The target was a secoisolariciresinol dehydrogenase-like protein from Pentapetalae.

Target sequence: MAATAQVLTSITRRLEGKVALITGAASGIEECTAKLFSQNGAKVVIADVQDELGLSVVEAIGPINSTYVHYDVTNEDDVKNAVDKTISI

Starting minibinder: REVLNISEEELGRFGGFSEEDFREMLEILIEVLSEKLASKGVNSLEELEEKWLEIMKEVLDEIVAENGIELSEEQQEAFTRYFAYNFAVF

Backbone model:
């Protein structure tokens, strides 16, 4: 049975009350980072240029604990907006 | 990005690191970072630009020193920059 594993994986919420901004989080290692942070209690802002994939990550994590922002690292307005959004949560 | 969990953007500079190795390091990072954030943190874009890299350097030093993860000096620098530039926690 998996009951013991479930108990172990839900013991602590080390990032409860925190909000994380994660760039490139629509895929790859960054997507895994977002999911792991959320599992540890953080709310996560998924920042990427791949809008459809990023929204799929929000759907997977859940919209209560995540949100998506269009984010192009070369665009100063995008950088500021992503940080402001993250801080406002 | 690409279909692979370990993509060419990650540059293979994480060499022998699988996705599972990276996940394990992230779990340790979360524990160390959560303790660090109890006394240090950033609350603005300006502070992020000023402090976050240093906070990540301290976190990586503690991961290596106290958790028995062996990283070369080059790997530690690469991970420090990667984490500092790819996420921030407020």
């Amino acid at each position: 049975m998996a009951a013991t594993a479930q108990v172990l994986t839900s013991i602590t919420r080390r990032l409860e009350g925190k909000v994380a901004l994660i760039t490139g989080a629509a895929s790859g290692i960054e997507e895994c980072t977002a999911k792991l942070f959320s599992q540890n209690g953080a709310k996560v802002v998924i920042a990427d240029v791949q809008d459809e994939l990023g929204l799929s990550v929000v759907e997977a994590i859940g919209p209560i604990n995540s949100t998506y922002v269009h984010y192009d690292v070369t665009n100063e307005d995008d950088v500021k907006n992503a940080v402001d959004k993250t801080i406002s949560i | 990005r690409e279909v692979l969990n370990i993509s060419e953007e990650e540059l293979g500079r994480f060499g022998g690191f699988s996705e599972e190795d990276f996940r394990e390091m992230l779990e340790i990072l979360i524990e160390v970072l959560s303790e660090k954030l109890a006394s240090k943190g950033v609350n603005s874009l300006e502070e992020l630009e000023e402090k976050w890299l240093e906070i990540m350097k301290e976190v990586l030093d503690e991961i290596v020193a106290e958790n028995g993860i062996e990283l070369s000096e080059e790997q530690q620098e690469a991970f420090t920059r990667y984490f500092a530039y790819n996420f921030a926690v407020f």

All structures and outcomes here were computational predictions, not lab measurements.

The binder variant R1Q+L26I+S34R+L48K was predicted to impair binding severely. In the starting design, which served as the baseline, L26 lay against target T33 and L36, S34 met target R14, and L48 grazed target V83. Arginine at 34 may have repelled R14, but the variant could not be placed reliably on the target, so the cause stayed uncertain.

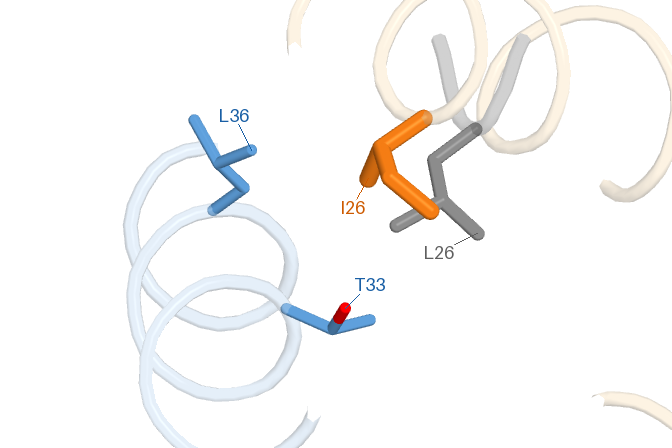
L26I beside target T33 and L36, with the old side chain gray, the new one orange and target residues blue. Throughout, dashed lines are the polar contacts of just the one model drawn; the text counts only contacts that most of the models share.

For L37F+L45V+F87L+A88E, the computed verdict was far worse, again without a dependable pose. Baseline L37 had contacted target K18, and L45 target V83. In the binder's C-terminal strand, F87 had covered target I22 and F37, while A88 paired its backbone with target L21. Glutamate may have been poorly suited to this largely nonpolar region.

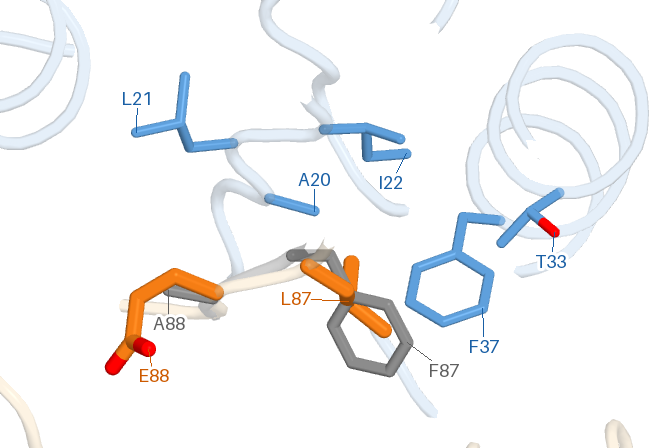
F87L and A88E with target A20, L21, I22, T33 and F37.

The predicted outcome of R1P+E19R+F87V was an improvement. V87 kept phenylalanine's contacts with target I22 and F37, while P1 and R19 made no steady contact. Binder I6 gained target C32 and binder F14 gained target I29, though N86 lost a hydrogen bond to target T23. Valine is compact and favors strands, which may have helped, but its effect was not isolated. All three mutations entered the baseline.

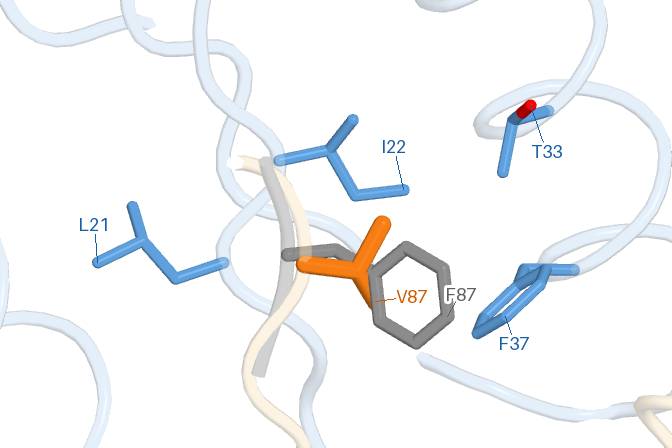
F87V with target L21, I22, T33 and F37.

L4A+E27K+F90Y came out far behind the baseline in the prediction. A4 lost leucine's contact with target C32, and K27 only brushed target L36, where E27 had packed. Y90 kept the backbone bond to target V19 and contact with T86 and I87, but lost V83, perhaps because its hydroxyl suited that hydrophobic patch poorly. Binder L37 and L45 also lost target K18 and K80, respectively.

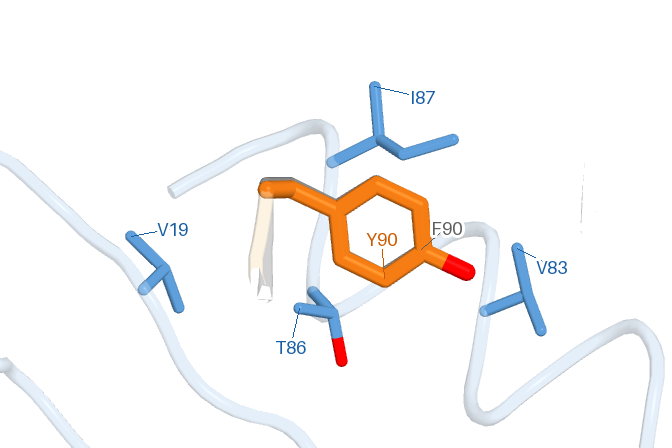
F90Y with target V19, V83, T86 and I87.

E10Y+R23I+S34D+F90L probably weakened binding greatly, as no trustworthy complex was predicted. Baseline E10 had hydrogen-bonded to the backbone of target I29, and S34 had touched target R14. Leucine at 90 offered less surface than the ring that had spanned target V83, T86 and I87, one of several possible causes.

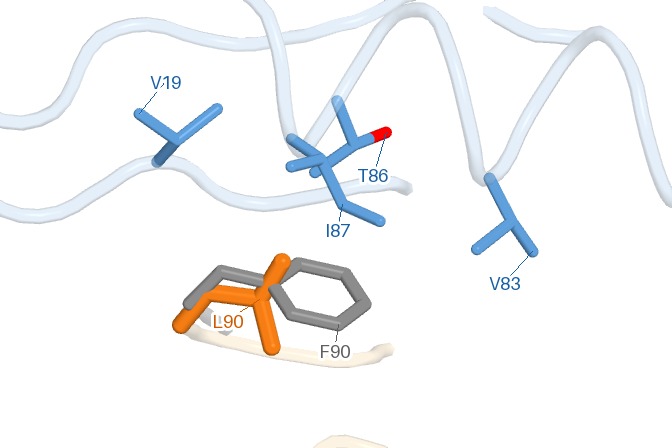
F90L with target V19, V83, T86 and I87.

In a word, the prediction for L4R+S34A+N43R+M56V was better. Where S34 had met target R14, A34 settled against target L15 and N40. Binder E35 took up R14, I30 gained target T33, and K40 formed a backbone hydrogen bond with target K18. Binder residues 4 and 6 left target C32 and E10 left target I29, while R43 and V56 added no firm contact. Alanine, small and helix-favoring, may have let the binder's second helix seat more snugly. All four mutations joined the baseline.

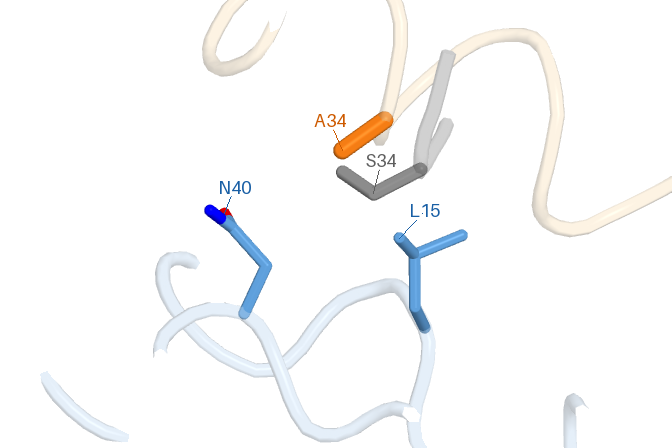
S34A with target L15 and N40, the old binder overlaid on the new pose.

The modelled result of K40R+A88S+V89Q was a large loss, with no reliable pose. Baseline K40 and V89 had both engaged target K18, and A88 had paired with target L21. Backbone bonds can survive substitution in principle, so the more polar strand side chains were plausible but unproven culprits.

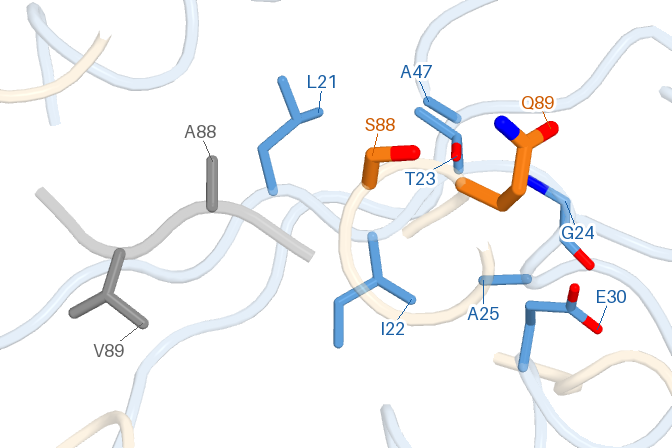
V89Q and A88S near target L21, I22, T23 and E30, the variant overlaid on the earlier pose.

If tested, R23T+L33Y+A34S+L37E would be expected to fall well behind the baseline. The pose shifted, and S34 met target R14 in place of L15 and N40. Y33 reached target F37, E37 only skimmed target K18, and T23 made no steady contact. Despite some new contacts, binder E27, I30 and E35 lost target L36, T33 and R14, respectively, suggesting a less favorable seating of the helix.

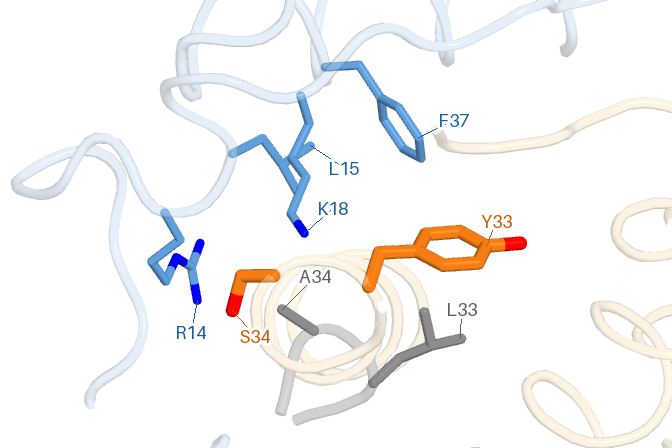
A34S and L33Y with target R14, L15, K18 and F37, the old binder overlaid on the new pose.

F22I+I30H+A38Q+Y85N was predicted to harm binding badly and yielded no credible complex. Baseline F22 had rested on target I29, and I30 on target T33, L36 and F37, whereas A38 and Y85 were only marginally involved. A polar histidine on that mostly hydrophobic helix face was a likely liability.

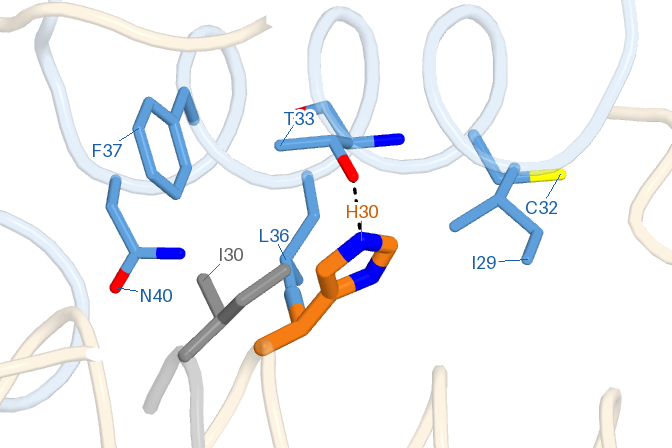
I30H with target I29, T33, L36, F37 and N40.

The computed verdict on L33Y+L37I+V87L was much worse. Y33 made no steady contact, and I37 gave up leucine's light touch on target L15, K18 and F37. L87 still reached target I22 and F37, but binder I30, A34 and K40 lost target T33, N40 and K18, respectively. The longer side chain at 87 may have nudged the neighboring helix out of place.

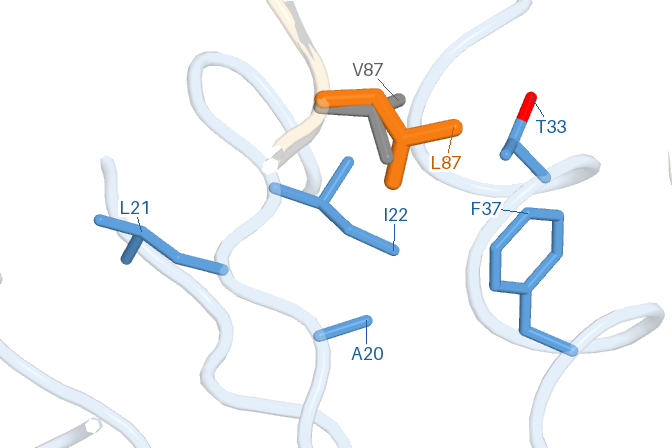
V87L with target A20, L21, I22, T33 and F37.

For G41K+V89A+F90H, the predicted effect on target engagement was a heavy loss, leaving the pose undetermined. Baseline V89 had leaned on target K18, which G41 grazed, and F90 had covered target V83, T86 and I87. Shrinking residue 89 and making residue 90 polar plausibly cost the strand much of its hydrophobic grip.

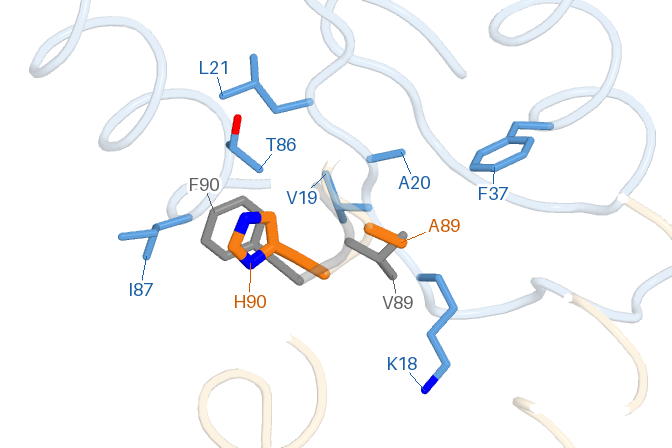
F90H and V89A with target K18, V19, F37, T86 and I87.

A34S+Q75E+T80V+V87F ranked far below the baseline in the modelling, with no convincing placement. Q75 and T80 had made no steady contact, but A34 had met target L15 and N40, and V87 target I22 and F37. Undoing these two adopted mutations was the more obvious suspect, although the starting design had docked with both S34 and F87.

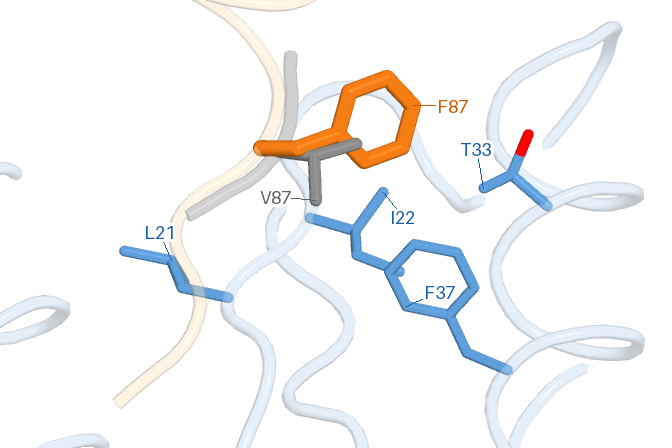
V87F with target L21, I22, T33 and F37.

V3L+N5G+E35K+E50A probably impaired binding, according to the prediction. L3 gained target C32, while G5 and A50 stayed clear of the target. K35 lost glutamate's contact with target R14, consistent with like charges repelling. Binder A34 also left target L15 and N40, and added contacts near the binder's N-terminus evidently did not compensate.

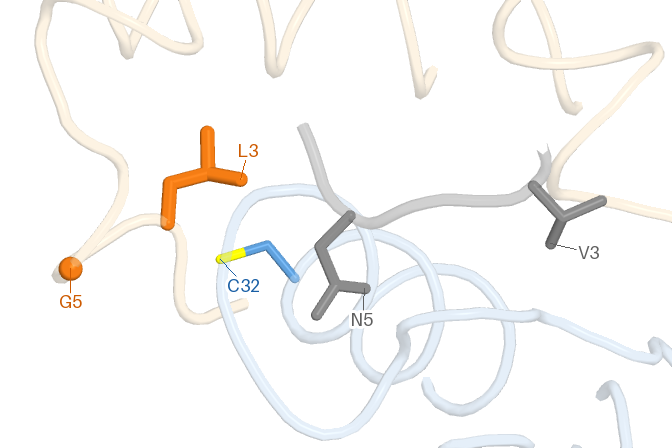
V3L and N5G with target C32, the old binder overlaid on the new pose.

The prediction for I6K+I30M+L37F+L48E was far worse, and no pose could be trusted. Baseline I6 had contacted target I29, I30 had sat on target T33, L36 and F37, and L48 had brushed target V83. Charges at 6 and 48 beside nonpolar residues, or altered shapes at 30 and 37, could each have contributed.

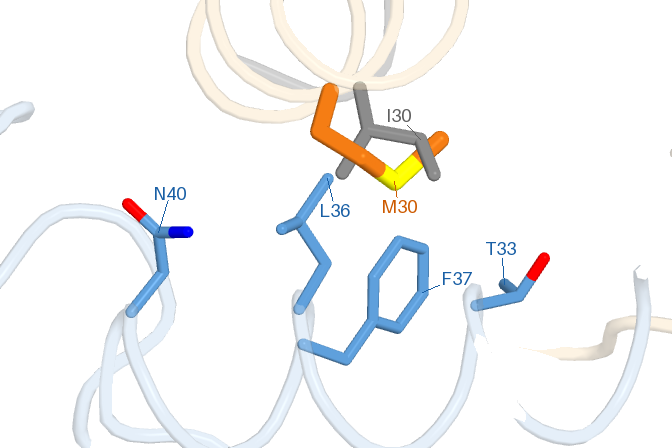
I30M with target T33, L36, F37 and N40.

The computed outcome of R4E+A34V+E35Q+N86W was a loss. V34 added target F37 to alanine's contacts. W86 kept the backbone bond to target T23 and spread over T23, G24 and E30, and binder R13 formed a salt bridge with target E30. E4 stayed unengaged, while Q35 lost target R14. That lost contact may have mattered, but the many gains left the result poorly explained.

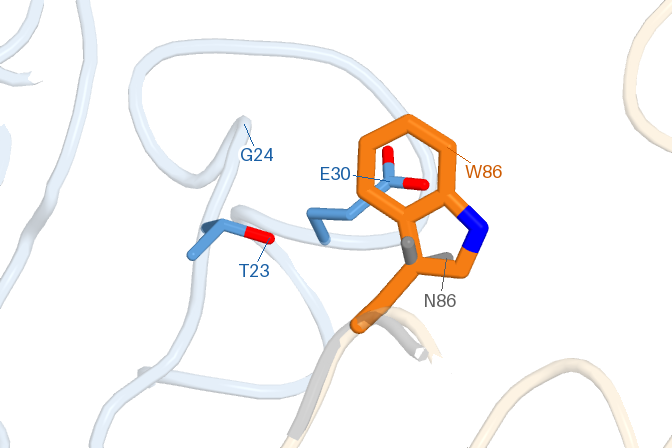
N86W with target T23, G24 and E30.

R4L+R19E+A34S would be expected to trail the baseline. Residues 4 and 19 made no steady contact before or after, while S34 again traded target L15 and N40 for R14. Binder I6 and E10 regained target C32 and I29, but I30, E35 and K40 lost target T33, R14 and K18, respectively. This largely reversed the rearrangement that had arrived with A34, supporting a role for alanine without isolating it.

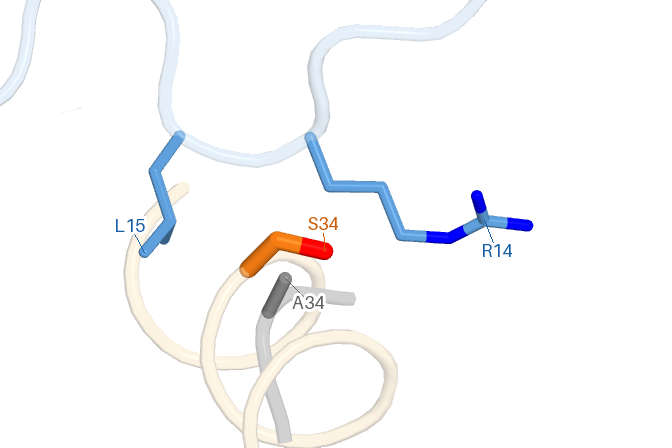
A34S with target R14 and L15, the old binder overlaid on the new pose.

The best design overall was R1P+L4R+E19R+S34A+N43R+M56V+F87V. It was predicted to bind far better than the start, with a confidently modelled interface.

Final sequence: PEVRNISEEELGRFGGFSREDFREMLEILIEVLAEKLASKGVRSLEELEEKWLEIVKEVLDEIVAENGIELSEEQQEAFTRYFAYNVAVF

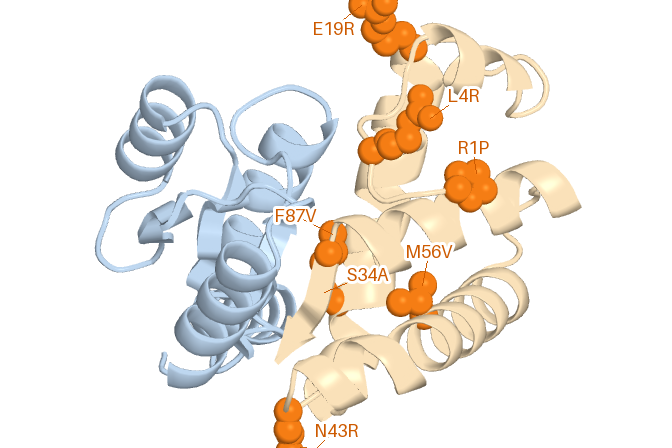
The final complex, with the target pale blue, the binder pale orange and side chains that differ from the start as orange spheres.

The predictions favored a binder that paired its C-terminal residues with the target's strand, through backbone bonds from N86, A88 and F90 to target T23, L21 and V19. Alongside these, they favored compact V87 on target I22 and F37, V89 on target K18, and nonpolar, aromatic F90 on target V83, T86 and I87, with L45 also covering V83.

On the binder's second helix, they favored hydrophobic I30 against target T33, L36 and F37, small A34 against target L15 and N40, and acidic E35 beside target R14. Binder I6, F22 and Y82 gathered around target I29, with Y82 also hydrogen-bonding to target T33.

Mutations always came in groups, so the warnings remained inferences. The predictions argued against polar or larger residues at 34, removing the acid at 35, going larger than valine at 87, adding polarity at 88 or 89, and replacing I30, L37 or F90. Extra contacts near the binder's N-terminus did not make up for disturbing this helix and strand.